# Designing a minibinder for a Rhodococcus STAS domain-containing protein

Target sequence: MACSGTEFGTTYKPRVTLAAVGSAPTRCASAEFTSERLGSGVMLVGVRGEIDLFSAPGFRDYVCTRISPEGQFILDMSKVDFIGIAGLSVLDTVHATNVRDGRTWAMICGRPVYRLLRAAGQESSYPCFASVDSALGAWHGRTA

Starting binder sequence: MSLEELVESLEDAIQEALDKGIESLEELRAYLKKAKEENPEFAELIEYFQETLDRYIRKMKERERARQ

This is the structural model for those sequences.
């Protein structure tokens, strides 16, 4: 039997450079979700469209199943067109989960998400970065 | 009232209004007005949510029509 390198029968994390393979969108109502594992082991989840009462259950499920115990997590919401109060509740869940587990994570926000966070007085409560590259840079600089 | 309690209360109110229909949406408007008066530190959030209510109403009506 030609098994290259595994008898554990558990998760494998192949070394994958930044590539678009396997990033097919998942749609829920007016929202689309993507995910990819970056070469550093970081899980990158992208969100676009509208996060409201109708899409928030899908948003919660998609993101929360990608906050695995494996590696760090980036939530890119820079292409979200609208986010309502139901979205804030999901963000609170994501934040609490990562804090409880001691996991480093980052958010990439766009204007609609910033507007919601400002309205809630929570602009400083989340690990916001200007871009994915900025978040990765901050984490890689830590290792040196 | 904490932010978490306010968010949960607003989410519950929307779910009830969607289950009960248009008259309940008008009652939700009155509820939001009271919530804003009782929680002035969250006034901007509640105003944001009032704007959001129109979007929920529109989407609810679109989904109801699509179902026939």
């Amino acid at each position: 039997m030609a098994c290259s390198g595994t008898e554990f029968g558990t998760t494998y994390k192949p070394r994958v450079t930044l590539a678009a393979v396997g990033s097919a969108p998942t749609r829920c109502a007016s929202a689309e979700f993507t995910s990819e594992r970056l070469g550093s082991g970081v899980m990158l989840v992208g969100v676009r469209g509208e996060i409201d009462l109708f899409s928030a259950p899908g948003f919660r499920d998609y993101v929360c199943t990608r906050i695995s115990p494996e590696g760090q997590f980036i939530l890119d919401m820079s292409k979200v067109d609208f986010i309502g109060i139901a979205g804030l509740s999901v963000l609170d869940t994501v934040h609490a989960t990562n804090v409880r587990d001691g996991r480093t994570w980052a958010m990439i926000c766009g204007r609609p998400v910033y507007r919601l966070l400002r309205a809630a007085g929570q602009e400083s409560s989340y690990p916001c970065f200007a871009s994915v590259d900025s978040a990765l840079g901050a984490w890689h600089g830590r290792t040196a | 009232m904490s932010l978490e309690e306010l968010v949960e209360s607003l989410e519950d109110a929307i779910q009830e209004a969607l289950d009960k229909g248009i008259e309940s949406l008008e009652e939700l408007r009155a509820y939001l007005k009271k919530a804003k008066e009782e929680n002035p530190e969250f006034a901007e959030l509640i105003e944001y949510f009032q704007e959001t209510l129109d979007r929920y109403i529109r989407k609810m009506k679109e989904r109801e029509r699509a179902r026939q």

Every structure and binding outcome described here is a computational prediction, not a measurement.

## Around the target's E50–F54 loop

Binder R55, in helix 3, has no reliable contacts because the starting design cannot be placed confidently on the target. How does R55H affect the bound state?

Result: The predicted bound state is greatly stabilised, and this becomes the best design so far. H55 packs against target E50, D52 and F82 and hydrogen-bonds to target D52. A compact ring with polar nitrogens probably suits this acidic and aromatic patch.

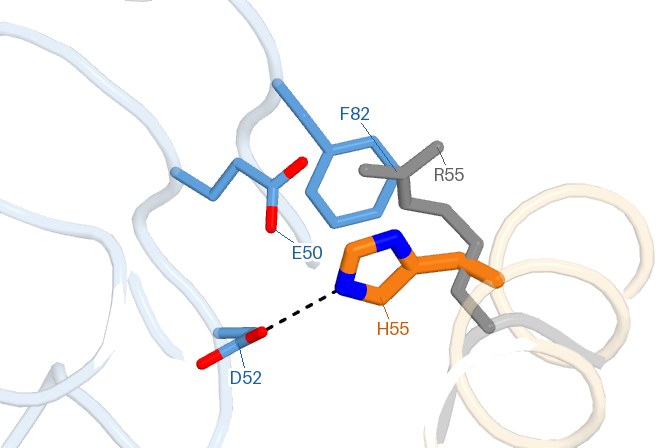
R55H beside target E50, D52 and F82, with the old side chain in gray, the new one in orange and target residues in blue. These views use one predicted model apiece and draw its polar contacts as dashes; the text goes by what most predictions agree on, which may be fewer bonds.

Binder E11, in helix 1, touches target I85 and hydrogen-bonds to the backbone of target A86, while binder E51, in helix 3, forms a salt bridge with target R115. Does E11Y + E51Y leave affinity intact?

Result: Yes, predicted affinity is about the same, and the pair is not kept. Y11 meets target L53, I85 and A86, and Y51 meets target F82 and R115. The added packing may just offset the lost polar bonds and lost contacts with target A119 and A120.

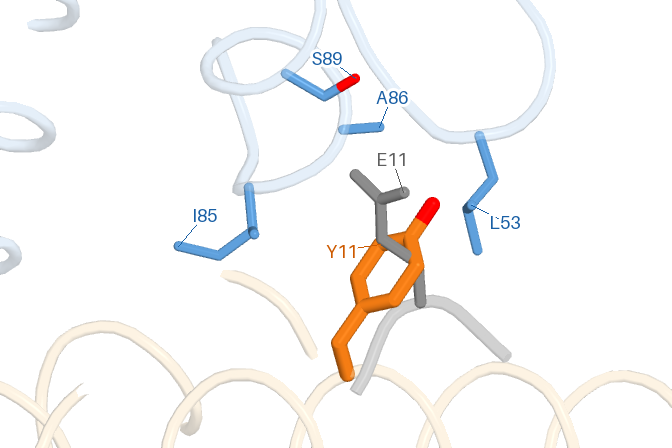
E11Y with target L53, I85, A86 and S89.

Binder Y56, in helix 3, lies against target D52, L53 and F54 and hydrogen-bonds to the L53 backbone. Does Y56V give better affinity than the best design so far?

Result: No, predicted affinity is poorer, so Y56 stays. Valine reaches only target F54, and seems too short to cover the loop or replace the hydrogen bond.

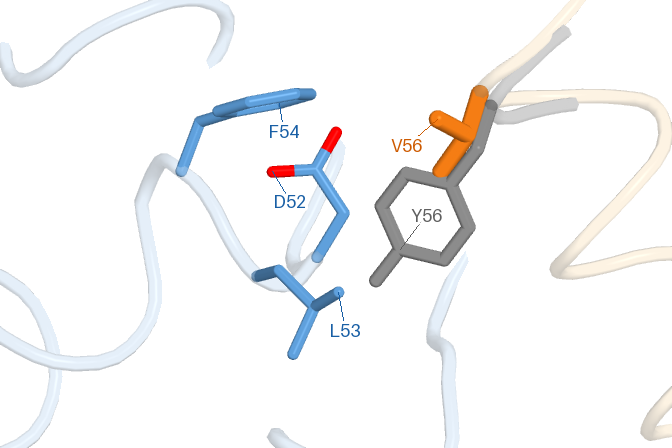
Y56V with target D52, L53 and F54.

## Along binder helix 3

Binder E44 rests against target A119. Does E44D reduce the binder's hold on the target?

Result: No, the predicted hold becomes firmer, and E44D is carried forward. The shorter acid still touches target A119, so local contacts do not explain the gain. Elsewhere, binder E11 acquires a hydrogen bond to target S89, which may contribute.

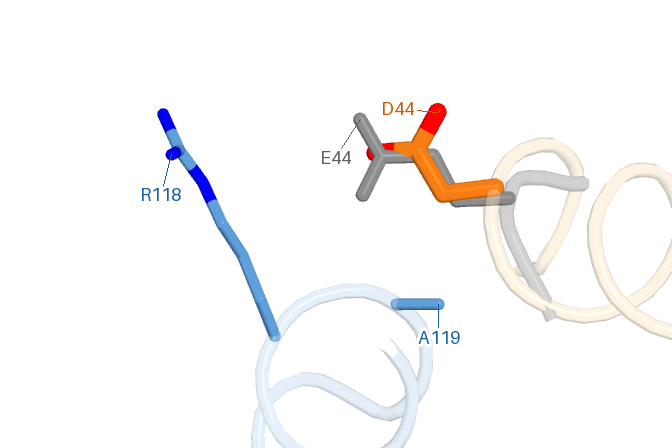
E44D with target R118 and A119.

Binder Y48 packs against target R115, L116 and A119 and hydrogen-bonds to the backbone of target I83. Does Y48A do anything to binding?

Result: Yes, it greatly weakens predicted binding, and is dropped. The model no longer settles on a pose. Alanine removes both the ring and its hydroxyl, which probably anchor the binder between a target helix and loop.

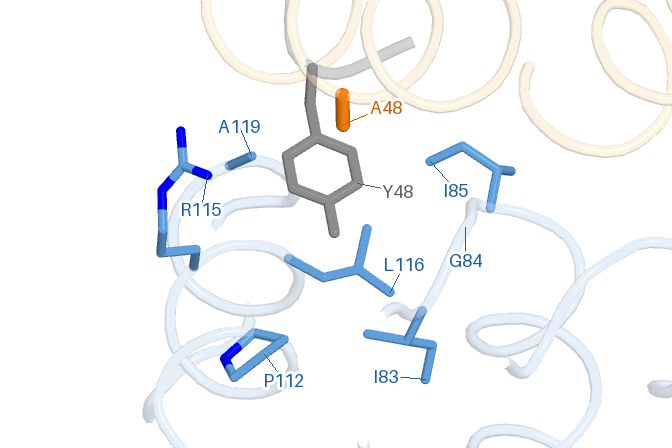
Y48A with target I83, R115, L116, A119 and their neighbours.

Binder H55 touches target E50 and F82 and hydrogen-bonds to target D52. What does H55L do to the bound state?

Result: The predicted bound state is strongly destabilised, with no dependable pose, so H55 stays. Leucine is similar in size but cannot hydrogen-bond, and likely makes a poor neighbour for two acidic side chains.

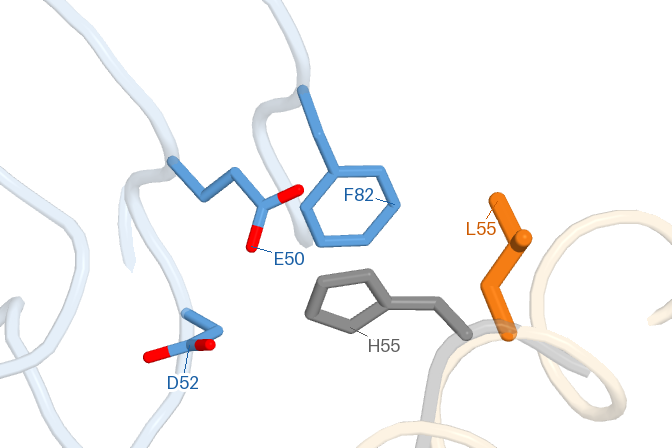
H55L with target E50, D52 and F82.

## Where helices 1 and 3 meet the target

Binder L18, in helix 1, contacts target L53 and F54, and binder T52, in helix 3, contacts target F82. Does affinity remain intact with L18V + T52E?

Result: Predicted affinity actually increases, and both replacements join the best design so far. V18 keeps leucine's partners. E52 touches target F82 and G84 and hydrogen-bonds to the backbone of target I85, while binder Q15 takes over from I14 against target L53. Glutamate's reach is a plausible advantage, but this design cannot separate the two replacements.

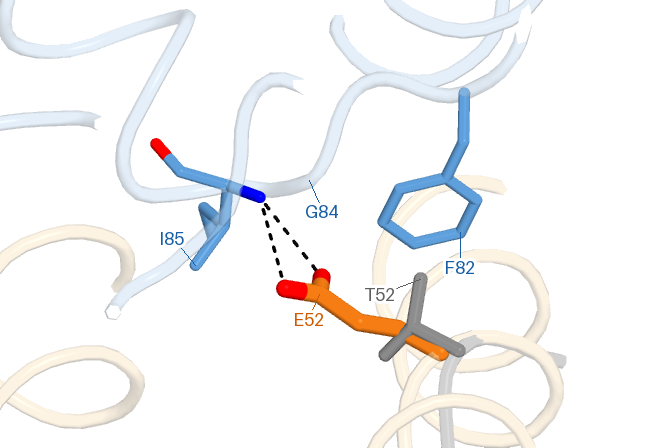
T52E with target F82, G84 and I85.

Binder Y48 links the target's I83 backbone to R115, L116 and A119, while binder H55 sits against target E50, D52 and F82. Does Y48E + H55K improve on the affinity of the best design so far?

Result: No, predicted affinity is far poorer, the pose becomes uncertain, and neither is kept. Both new charges look complementary to nearby target residues, but flexible chains may be unable to stand in for the rings. Either replacement could be responsible.

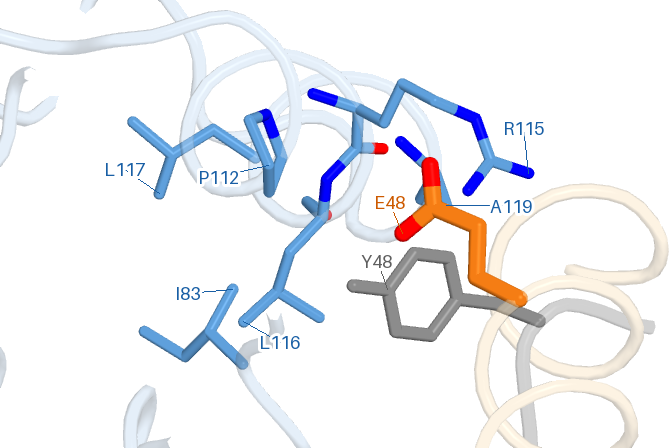
Y48E laid onto the earlier design's pose, with target I83, R115, L116, A119 and nearby residues.

Binder Q15 touches target L53. Binder L45, in helix 3, packs against target I85, A119 and A120, and its backbone hydrogen-bonds to that of A119. Does Q15M + L45M loosen the binder's hold?

Result: Yes, the predicted hold is reduced, and the pair is set aside. The methionines keep the same packing partners, but the backbone bond disappears, as do binder L3's contact with target Q122 and binder E11's with target A86 and S89. One or both may seat the helices less well.

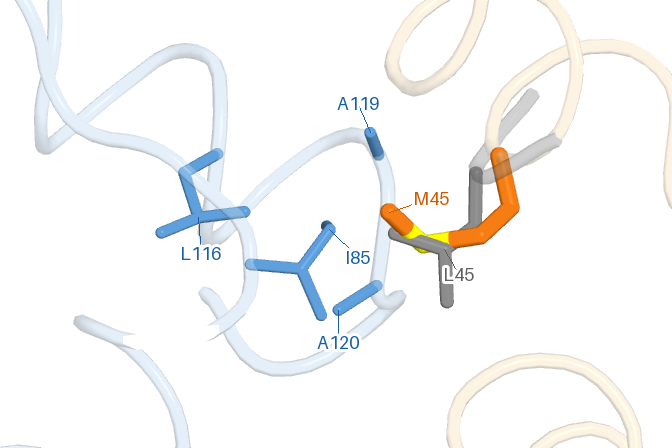
L45M with target I85, L116, A119 and A120.

Binder Y56 covers target D52, L53 and F54 and bonds to the L53 backbone. Does Y56A make any difference to binding?

Result: Yes, it weakens predicted binding, so tyrosine remains. Alanine only grazes target L53, binder H55 loses its hydrogen bond to target D52, and binder E4 comes near the like-charged target D92. As with valine, a small side chain appears to leave the loop poorly supported.

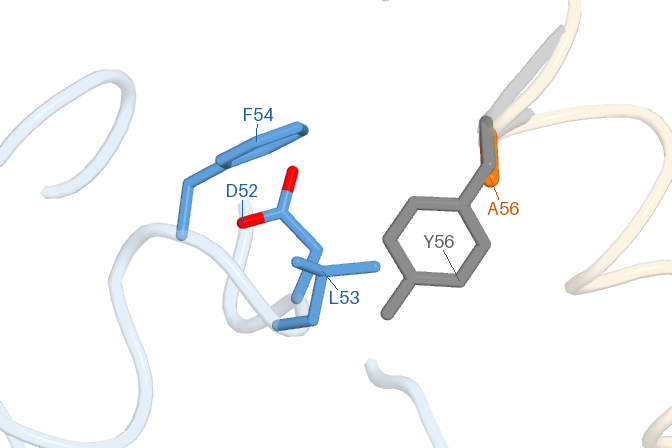
Y56A with target D52, L53 and F54.

Binder E52 lies against target F82 and G84 and hydrogen-bonds to the target's I85 backbone. How does the bound state respond to E52D?

Result: It is predicted to be strongly destabilised, with no reliable placement, and E52 stays. Aspartate keeps the charge but is one carbon shorter, so it probably cannot reach the backbone partner.

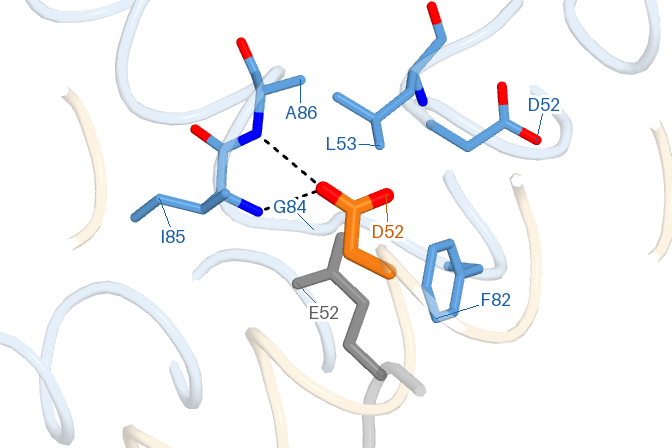
Binder E52D with target F82, G84, I85 and surrounding residues.

Binder Y48 and H55 hydrogen-bond to the target's I83 backbone and D52 respectively, and both rings pack against the target. Does Y48M + H55R preserve affinity?

Result: No, predicted affinity drops sharply, and both are discarded. M48 still meets target R115, L116 and A119, and R55 touches target F82 and forms a salt bridge with target E50. However, both original hydrogen bonds vanish, along with several helix 1 contacts. Packing and charge apparently cannot compensate, though each replacement's share is unknown.

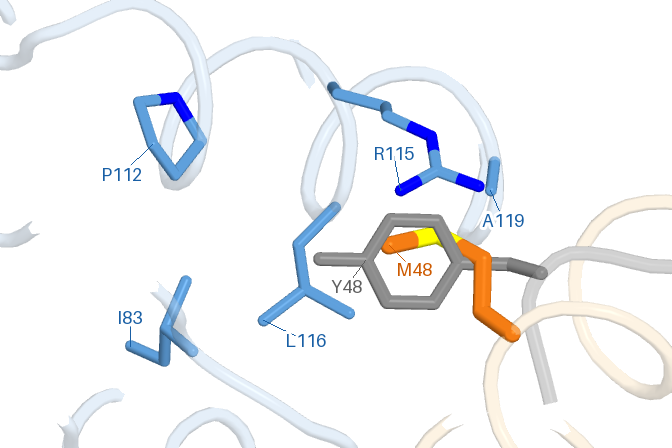
Y48M with target I83, P112, R115, L116 and A119.

## Around target I85 and L53

Binder F49, in helix 3, packs against target I85. Does F49A give better affinity than the best design so far?

Result: Yes, predicted affinity is better, and F49A is carried forward. Alanine makes only glancing contact with target I85, so the contacts do not explain the improvement. Possibly the bulky ring crowds this spot.

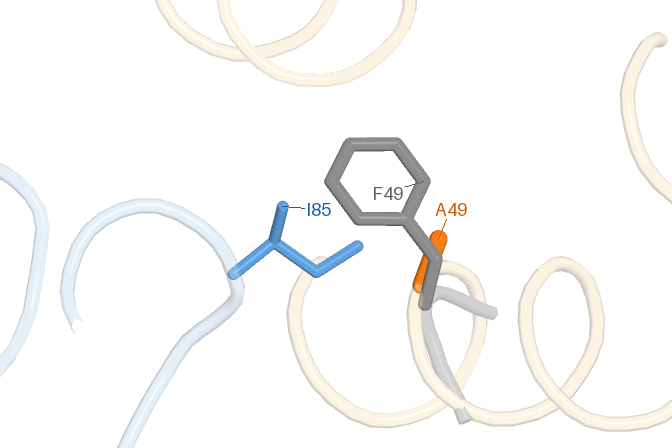
F49A with target I85.

Binder E11 touches target A86 and hydrogen-bonds to target S89, while binder Y56 spans target D52, L53 and F54. Does E11L + Y56V lessen the hold on the target?

Result: Yes, the predicted hold is reduced, and the pair is not adopted. L11 meets target I85 and A86, V56 meets only target F54, and both hydrogen bonds go. Binder K59 and R63 gain contact with target F54. Since Y56V alone lowers predicted affinity in an earlier design, it may account for the loss, leaving leucine's effect unclear.

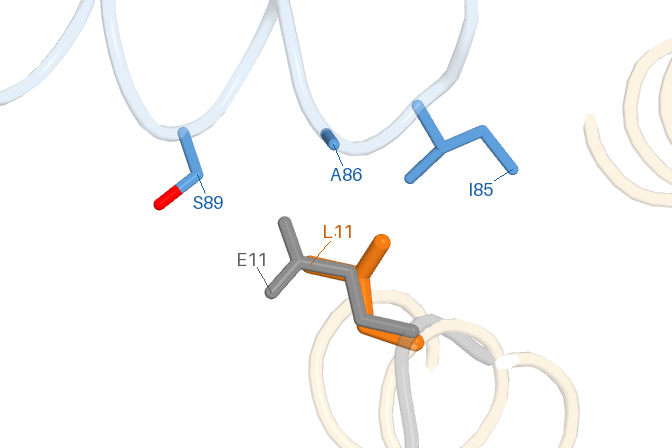
E11L with target I85, A86 and S89.

Binder I14, in helix 1, contacts target L53, and binder E52 touches target F82 and G84 while bonding to the I85 backbone. Does I14A + E52Q affect binding at all?

Result: Yes, it greatly weakens predicted binding, and neither is retained. A14 hardly reaches target L53. Q52 keeps glutamate's contacts and backbone bond, but the pose shifts and binder E11 loses its bond to target S89. The cause could be thinner hydrophobic packing, the missing charge, or both.

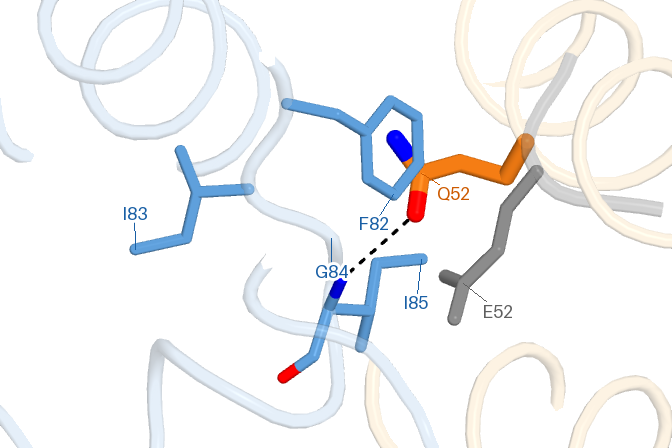
E52Q with target F82, I83, G84 and I85.

Binder Q50, in helix 3, makes no consistent contact with the target. What is the impact of Q50L on the bound state?

Result: The predicted bound state is about as stable as before, and Q50 stays. Leucine finds no lasting partner either. A few contacts change elsewhere, but this position probably lies outside the interface.

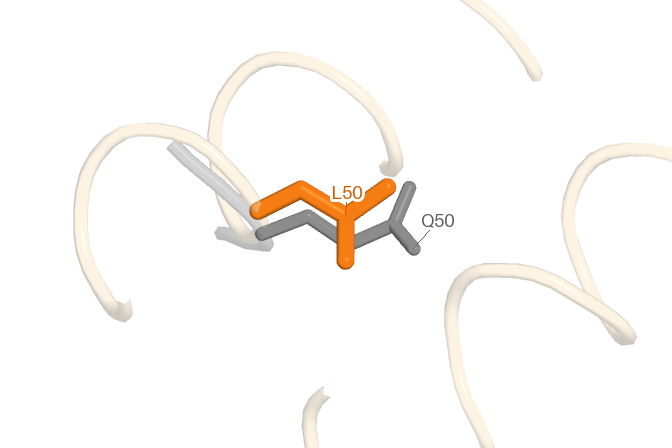
Q50L, with no target residue close enough to be drawn.

## What the target wants from a binder

The best design overall carries L18V + E44D + F49A + T52E + H55R's reverse, R55H. It has a confidently modelled interface and is predicted to bind far better than the start.

Final binder sequence: MSLEELVESLEDAIQEAVDKGIESLEELRAYLKKAKEENPEFADLIEYAQEELDHYIRKMKERERARQ

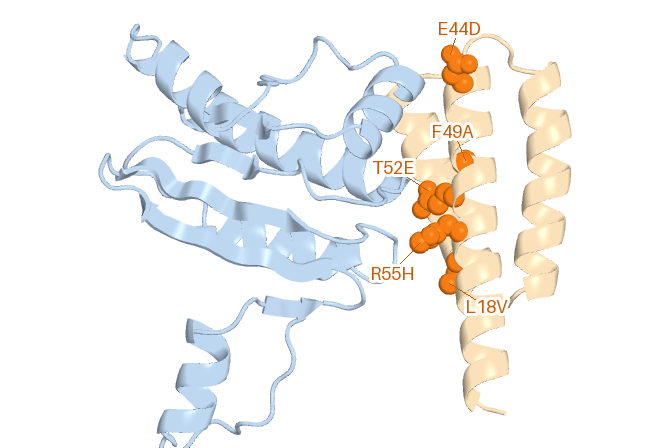
The final complex, with the target in pale blue, the binder in pale orange and side chains that differ from the start as orange spheres.

The predictions favor a helix 3 that pairs packing with well-placed hydrogen bonds. Tyrosine suits binder position 48, covering target R115, L116 and A119 while reaching the I83 backbone, and position 56, covering target D52–F54 while reaching the L53 backbone. Position 52 favors glutamate, long enough to meet the target's I85 backbone. Position 55 favors histidine beside target D52 and F82, over leucine or arginine.

Around this core, the predictions favor aspartate at binder position 44 and alanine at 49. In the final model, binder L45 packs against target I85 and A120, and binder I14, Q15 and V18 gather around target L53. Binder E11 bonds to target S89, E51 pairs with target R115, and K59 pairs with target E50 and D52, although these roles are not tested singly.

The predictions argue against shrinking binder residues 48, 52 or 56, against removing the hydrogen bond at 55, and against trading the rings at 48 and 55 together for flexible chains, even ones of complementary charge.